# Editing an antibody against a dual OB domain protein

The target was the Dual OB-containing domain-containing protein from Prevotellaceae.

Target sequence: MNTILIVSRTQMSHGVCVGGIVEETNEFIRLHTDTGGNLPTEAPYQIGDRWHMLVEPAWNARPKPHVEDRQTTAVQHLENVGMQGVANFIRQHCSITEGCITQLFNHTLQFSGPHFLTGSVGKDHVPDHSVAFWVADKDLMKHDNSFQGKPGVYYLYGSYRIKYVGFQTPLDCIPQGTVLRMSLANWWKKGDSDEERCYLQLSGWYV

Starting antibody Fv, numbered sequentially along each chain: VH: QVQLVQSGAEVKKPGASVKVSCKAFGYGFTSYFIHWVRQAPGQGLEWVGWIIIYSDYTNYAQKFQGRVTMTRDTSISTAYMELSRLRSDDTAVYYCARGGRHILYLDIWGQGTMVTVSS VL: DIQMTQSPSSVSASVGDRVTIACRASESILNFLNWYQQRPGKAPQLLIYAASRLHSGVPSRFSGSGSGTDFTLTINSLQPEDFATYYCQQSKFWPWTFGGGTKLEIK

This is the structural model for those sequences.
Amino acid sequence: MNTILIVSRTQMSHGVCVGGIVEETNEFIRLHTDTGGNLPTEAPYQIGDRWHMLVEPAWNARPKPHVEDRQTTAVQHLENVGMQGVANFIRQHCSITEGCITQLFNHTLQFSGPHFLTGSVGKDHVPDHSVAFWVADKDLMKHDNSFQGKPGVYYLYGSYRIKYVGFQTPLDCIPQGTVLRMSLANWWKKGDSDEERCYLQLSGWYV
Amino acid sequence: QVQLVQSGAEVKKPGASVKVSCKAFGYGFTSYFIHWVRQAPGQGLEWVGWIIIYSDYTNYAQKFQGRVTMTRDTSISTAYMELSRLRSDDTAVYYCARGGRHILYLDIWGQGTMVTVSS
Amino acid sequence: DIQMTQSPSSVSASVGDRVTIACRASESILNFLNWYQQRPGKAPQLLIYAASRLHSGVPSRFSGSGSGTDFTLTINSLQPEDFATYYCQQSKFWPWTFGGGTKLEIK
Repeated sequence: MNTILIVSRTQMSHGVCVGGIVEETNEFIRLHTDTGGNLPTEAPYQIGDRWHMLVEPAWNARPKPHVEDRQTTAVQHLENVGMQGVANFIRQHCSITEGCITQLFNHTLQFSGPHFLTGSVGKDHVPDHSVAFWVADKDLMKHDNSFQGKPGVYYLYGSYRIKYVGFQTPLDCIPQGTVLRMSLANWWKKGDSDEERCYLQLSGWYV
Repeated sequence: QVQLVQSGAEVKKPGASVKVSCKAFGYGFTSYFIHWVRQAPGQGLEWVGWIIIYSDYTNYAQKFQGRVTMTRDTSISTAYMELSRLRSDDTAVYYCARGGRHILYLDIWGQGTMVTVSS
Repeated sequence: DIQMTQSPSSVSASVGDRVTIACRASESILNFLNWYQQRPGKAPQLLIYAASRLHSGVPSRFSGSGSGTDFTLTINSLQPEDFATYYCQQSKFWPWTFGGGTKLEIK
């Protein structure tokens, strides 16, 4: 029996993707069904919820870096601590990378691009986690140019560009000192001859 | 067709035990819970407990603690509820119902098993 | 244990009428409230979960509302098959508890 603090909920095409922190270990986990998929849309979890849950290893463990999947079973809702309560818990109890973007994921990110640097992980140096909390040493500025019709929302951290994949309303500026939730995308290749990489993404923040 | 099919009616004397079966069809039995809910004649519904099918974890209402045992046999997709030291106020229809790991409701119910306890 | 109080205990209405059934919890259960229909001689069937969400296959004439301690089931445009007893049930606290039921009789 563990206490799980819900820290993310994302509507997917099929179900919901839910992330939590195991309060007894301070580890981030992704809540899965017993078949290793997203939770049903009917799942009752909201960000800031504290739940008693049974937590077990995933049946279909994904390869590194996506090792956070767990089979979970809801036992009892305890309370909701709100967004600020989540931020406070993360600041007090969780591992947070503070400083430069290059420190994330145990320095395994490689950066490339013609105009802005985009971070990703390749097969040569695979981290042991795919979700990290970050307090940047600079503001992140929204790079949303709907006038140009660019797909998606991006943030600039100095010369680095980060895709936003969360469902919180984008802020024009995410101030220095904000707790950010960073993730590595699934292994993906742009073309059939390209190497697969996990791209760095911004998935949320706590204000 | 997703369904739960229960064993037939039982007549027992006070002090005896009863074991009710609940066989699941048409879904992944180990992926869900089985809850037990009873309904005394002319009365409402009363939650007895649940069992997590893939594990041995059970949770019983305090009223039944020490008298109820919930088990399952995954090889035949069947859950069981055994109630011991029966008394006349245990006379009820006993339902099994499907719950889930990430849902907080009972979406599939068995047809019910009448248990009559009389001296 | 959380006490669930339903009112009225019974109601008579005509086909086509709108009926409301109230359910009150002895303390806040947030939105962890379900509604079940039980036809005579049959097992209960889920209608509404999370206070207001329709279960798959349930007609849209059924709706639920409320949060905290006060909840309502509404049936619009009653049909003959709606003759049944309705139960609310809280799922926030163990043991799960049911209301006493509301018997709906069609005139």

Every structure here was computed, and the binding outcomes came from assessing those predicted interfaces rather than from measurements.

## Step 1: VL F32T

VL F32T was predicted to be very harmful relative to the starting design, the first parent. In CDR-L1, the phenylalanine had rested against target W51 and H77, and with threonine there was no reliable binding pose. A small polar side chain probably could not replace the broad surface that the ring offered these aromatic neighbors. The edit was dropped.

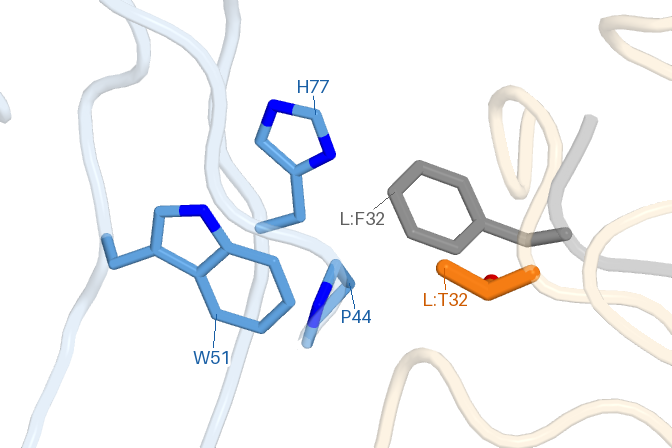
VL F32T near target P44, W51 and H77, with the old side chain in gray, the new one in orange and target residues in blue. In every panel, a dashed line is a polar contact in that particular model; some don't hold up in repeat predictions, and the text doesn't count them.

## Step 2: VH Y54S + VL L30R

Together, VH Y54S + VL L30R were computed to be favorable. VH Y54 in CDR-H2 had hydrogen-bonded to target E56 and T73 and leaned on E56, whereas serine made no lasting contact. In CDR-L1, VL L30 had only grazed target H77. Arginine there formed a salt bridge with target D49 and hydrogen bonds to Q46 and the backbone of P44.

Its long, positive side chain seemed well suited to this polar patch and may have outweighed the lost tyrosine contacts, though neither edit was tried alone. Both were carried into the new parent.

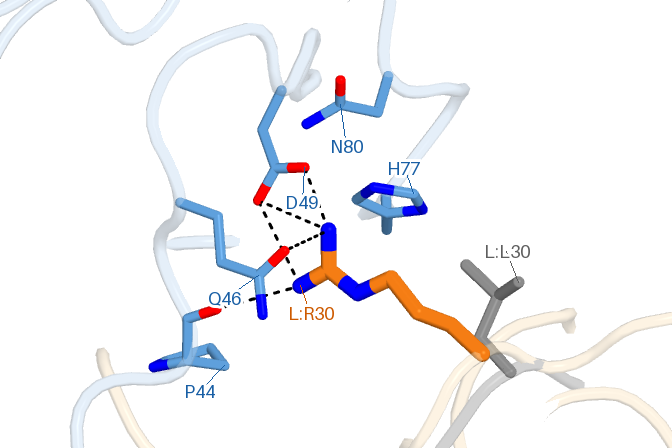
VL L30R among target P44, Q46, D49, H77 and N80.

## Step 3: VL F32S

VL F32S was computed to be strongly unfavorable, and the parent stayed. Removing the ring that lay against target W51 and H77 again left the antibody without a dependable placement. Serine is even smaller than threonine, so the result supported a need for nonpolar bulk here.

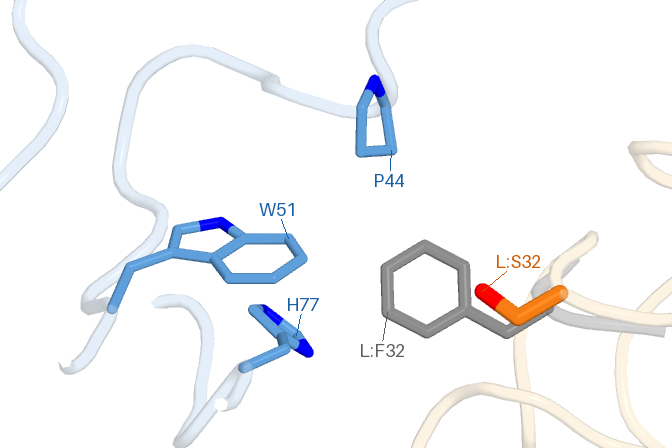
VL F32S beside target P44, W51 and H77.

## Step 4: VH S55V + VL F32L

The pair VH S55V + VL F32L was predicted to be very harmful and was discarded. In the parent, VH S55 in CDR-H2 only brushed target L54, while VL F32 met target W51 and H77. The variant's pose was uncertain. Leucine is hydrophobic but has no flat ring, so aromatic shape may have mattered at VL 32, although the valine could also have contributed.

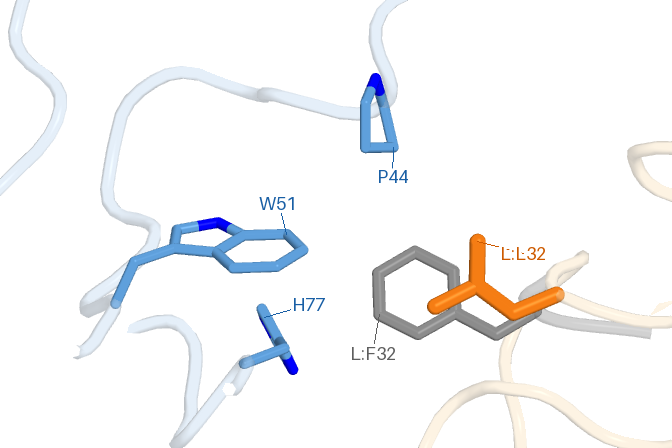
VL F32L with target P44, W51 and H77.

## Step 5: VH R101G + VH L104P

In CDR-H3, VH R101G + VH L104P were computed to be highly unfavorable. VH R101 had packed against target D34 and T73, with a salt bridge to D34, a hydrogen bond to T73 and a backbone-to-backbone hydrogen bond with A74. VH L104 had covered target P44 and W51.

No convincing complex emerged. Glycine loosens a backbone and proline restricts it, so the edits may have distorted the loop as well as removing its contacts. Neither was kept.

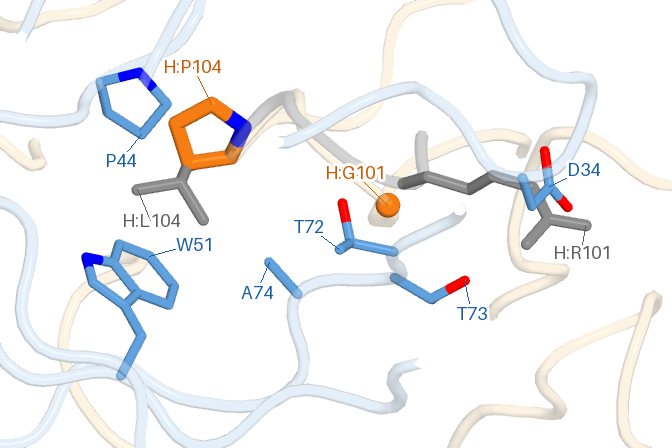
VH R101G + VH L104P near target D34, P44, W51, T72, T73 and A74.

## Step 6: VH R101Y + VL W94F

Combining VH R101Y + VL W94F was predicted to be severely harmful, leaving the parent in place. Tyrosine lacked the charge that had paired VH R101 with target D34. In CDR-L3, VL W94 had sat against target Q76 and hydrogen-bonded to the backbone of V75, a bond that phenylalanine's ring cannot donate. The variant had no trustworthy pose, and the effects of the edits could not be separated.

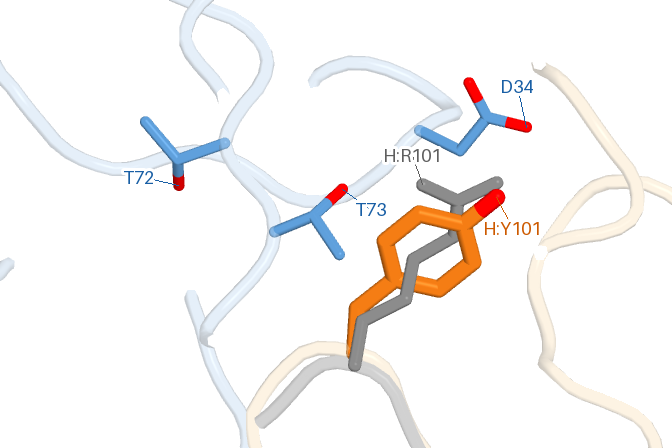
VH R101Y alongside target D34, T72 and T73.

## Step 7: VL R30F + VL F32T

VL R30F + VL F32T were computed to be strongly unfavorable and were set aside. CDR-L1 gave up both the arginine that bonded to target P44, Q46 and D49 and the ring beside target W51 and H77, and the antibody could not be placed reliably. Since VL F32T had been very harmful alone, this said little about phenylalanine at VL 30.

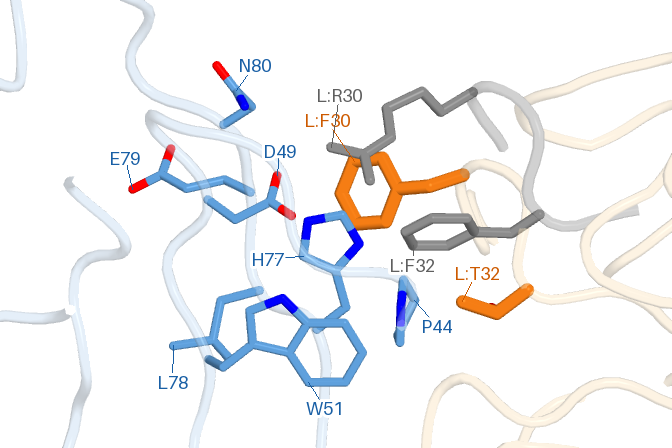
VL R30F + VL F32T with target P44, D49, W51, H77, L78, E79 and N80.

## Step 8: VH R101Y + VL F93T

Against the parent, VH R101Y + VL F93T were predicted to be very harmful. The tyrosine preserved the packing against target D34 and T73 and the backbone bond with A74, but lost the salt bridge to D34 and the hydrogen bond to T73. VL F93 in CDR-L3 had made no consistent contact, and threonine just reached target Q76.

VH H102 gained a hydrogen bond to target T72, evidently without compensating. The likeliest reading was that VH 101 needed arginine's charge and polar groups as well as its bulk. Both edits were dropped.

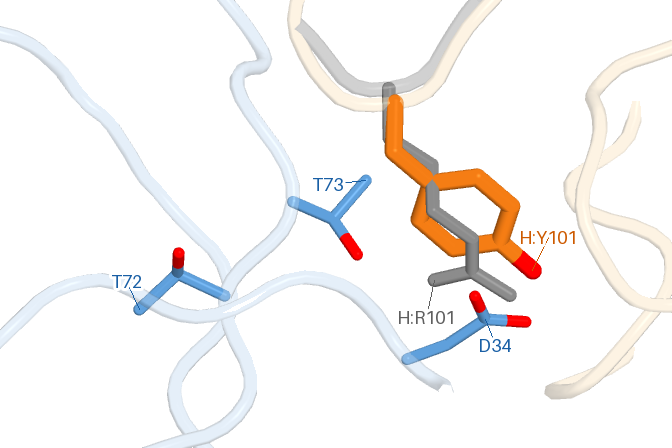
VH R101Y next to target D34, T72 and T73.

## Step 9: VH H102P + VL K92T

VH H102P + VL K92T were computed to be highly unfavorable and went no further. VH H102 in CDR-H3 had nestled among target L39, P40, Y45 and T72, hydrogen-bonding to Y45 and the T72 backbone. VL K92 in CDR-L3 had used its own backbone to bond to target Q76.

The variant yielded no credible pose. Proline cannot reproduce histidine's hydrogen bonds and may have bent the loop, but the VL edit could have shared the blame.

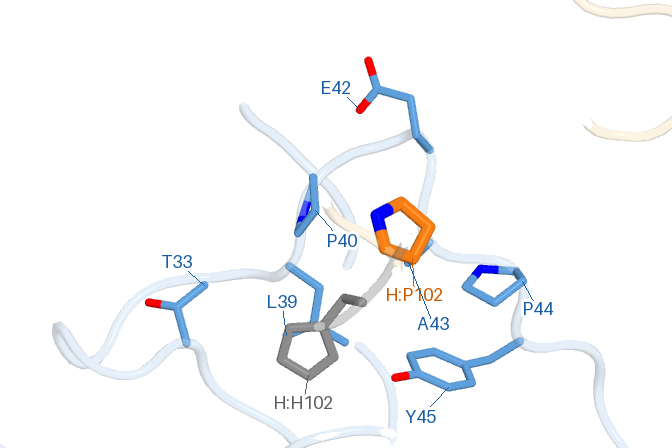
VH H102P, overlaid on the parent's pose, with target T33, L39, P40, E42, A43, P44 and Y45.

## Step 10: VH R101N + VH H102Y

The neighboring edits VH R101N + VH H102Y were predicted to be severely harmful. The parent's contacts around target D34, Y45 and T72 to A74 gave way to an uncertain placement. Asparagine is shorter than arginine and uncharged, while tyrosine may have been too large for the histidine's niche. Either could explain the result, and the parent was retained.

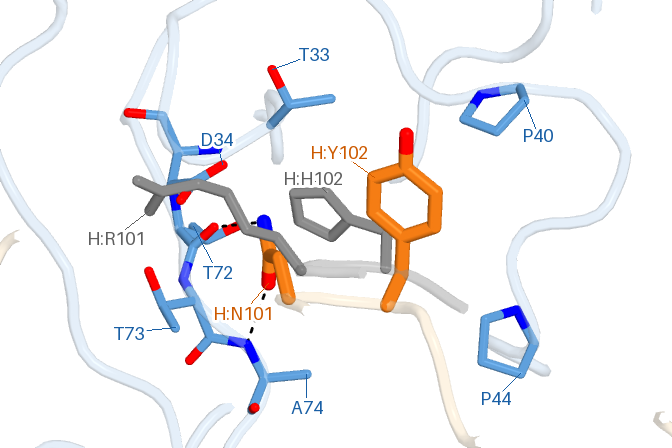
VH R101N + VH H102Y amid target T33, D34, P40, P44, T72, T73 and A74.

## Step 11: VL Y49M + VL K92T

VL Y49M + VL K92T were computed to be very unfavorable and were rejected. The framework residue VL Y49 had lain against target E42, and the VL K92 backbone had bonded to target Q76. No dependable pose remained to show what changed. Losing the tyrosine ring may have mattered, or the branched threonine may have shifted CDR-L3.

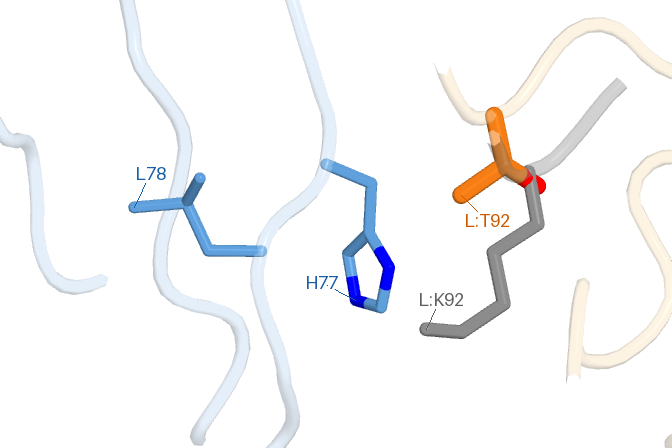
VL K92T near target H77 and L78.

## Step 12: VH S31G + VH Y105P

The combination VH S31G + VH Y105P was predicted to be very harmful. In CDR-H1, glycine lost the serine's hydrogen bond to target D34. In CDR-H3, proline lost the tyrosine's packing against target E42.

Other contacts shifted too. VH I52 gained packing with target L54, and VH I103 with target W51 and A74. However, VH H102 lost target P40 and its bond to the T72 backbone, and VH L104 lost target P44. This suggested that CDR-H3 had settled into a poorer fit, and the variant was dropped.

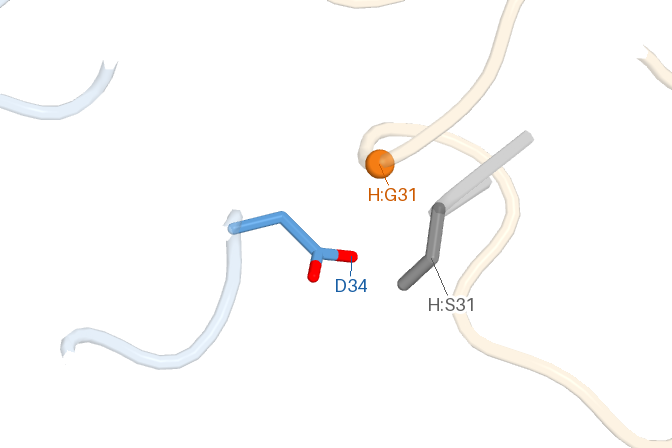
VH S31G beside target D34.

## Step 13: VH S31N + VH R101D

VH S31N + VH R101D were computed to be strongly unfavorable. The asparagine gave up the hydrogen bond to target D34 and only skimmed T35. The aspartate touched target T33 and bonded to the D34 backbone, but put a negative charge close to that acidic residue.

VH S54 gained a hydrogen bond to target D34 and VH H102 added contacts with target T33 and T72, while VL R30 lost its bond to target P44. Replacing attraction with repulsion probably outweighed the gains, and the parent remained.

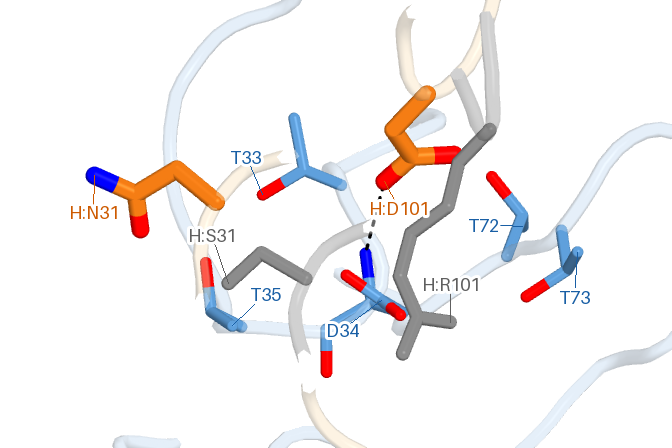
VH S31N + VH R101D with target T33, D34, T35, T72 and T73.

## Step 14: VH Y57I + VH L104I

VH Y57I + VH L104I were predicted to be harmless, leaving the design about level with the parent. In CDR-H2, VH 57 traded contact with target M1 for L54. Isoleucine at VH 104 met target P44 and W51 just as leucine had, suggesting that a similar hydrophobic side chain could serve there. With no clear gain, the edits were not carried forward.

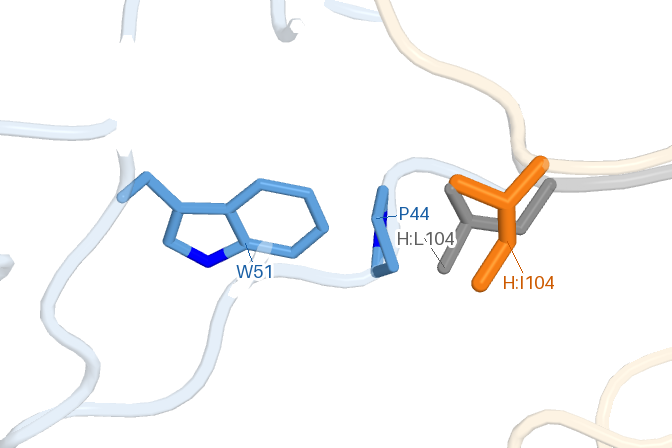
VH L104I near target P44 and W51.

## Step 15: VH I103L + VL F93K

The pair VH I103L + VL F93K was predicted to be helpful. In CDR-H3, isoleucine had hardly reached target P40 and E42, whereas leucine packed against both. VL 93 went from no stable contact to a glancing one with target Q76.

Leucine branches farther from the backbone, which may have improved the fit, and lysine may have suited a position with little to pack against. Neither could be credited alone, and both entered the new parent.

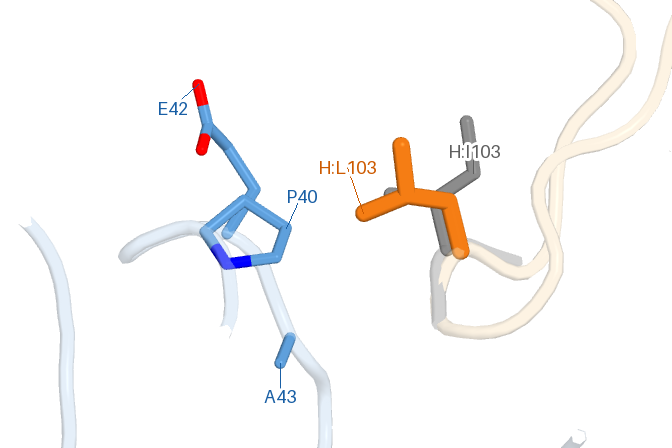
VH I103L alongside target P40, E42 and A43.

## Step 16: VL W94L

VL W94L was computed to be favorable and was kept. Leucine gave up the tryptophan's hydrogen bond to the target V75 backbone, but still packed against Q76 and bonded to it through its own backbone. VL K92 gained a backbone-to-backbone bond with target H77, and VL F32 gained packing with target P44.

Meanwhile, VH R101 lost its salt bridge to target D34, and VH L104 lost its packing with target P44. The smaller side chain may have let CDR-L3 sit closer to the target strand, enough to outweigh those losses.

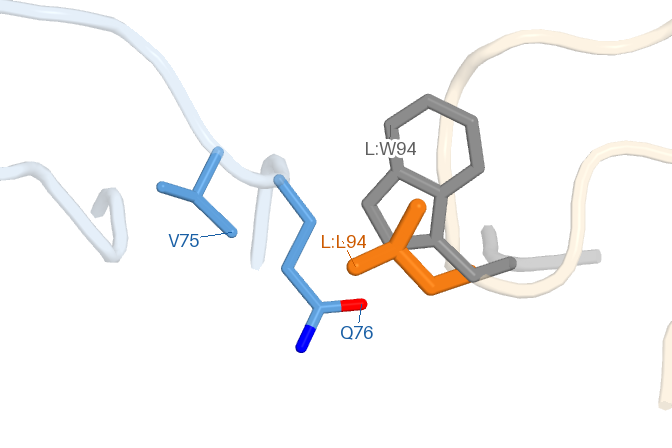
VL W94L with target V75 and Q76.

## The final design: VH Y54S + VH I103L + VL L30R + VL F93K + VL W94L

The best design of the series combined the edits from steps 2, 15 and 16. It was computed to be far more favorable than the start, with a confidently predicted interface.

Final sequence: VH: QVQLVQSGAEVKKPGASVKVSCKAFGYGFTSYFIHWVRQAPGQGLEWVGWIIISSDYTNYAQKFQGRVTMTRDTSISTAYMELSRLRSDDTAVYYCARGGRHLLYLDIWGQGTMVTVSS VL: DIQMTQSPSSVSASVGDRVTIACRASESIRNFLNWYQQRPGKAPQLLIYAASRLHSGVPSRFSGSGSGTDFTLTINSLQPEDFATYYCQQSKKLPWTFGGGTKLEIK

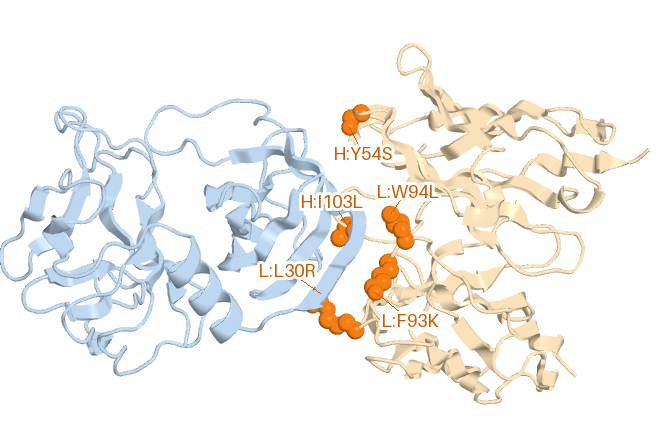
The whole final complex, with the target in pale blue, the binder in pale orange and side chains that differ from the start as orange spheres.

## What this target wanted from a binder

In CDR-H3, the predictions favored polar residues followed by hydrophobic ones. VH R101 lay against target D34 and T73 and ended up salt-bridged to E56, suggesting that positive charge suited this acidic area even when its partner changed. VH H102 bonded to target Y45 and the T72 backbone. Leucine at VH 103 covered target P40 and E42, and either leucine or isoleucine at VH 104 met target W51.

On VL, they favored an aromatic ring at 32 against target W51 and H77, the preference best supported by single edits, and arginine at 30 beside target Q46 and D49. Leucine was preferred over tryptophan at VL 94, where it and VL K92 made backbone bonds to target Q76 and H77. VH S31, F33, W50 and Y57 and VL Y49 completed the interface.

The predictions argued against small polar residues at VL 32. On the less direct evidence of paired edits, they also disfavored leucine there, neutral or acidic replacements for VH R101, replacing VH H102, prolines in CDR-H3 and threonine at VL 92.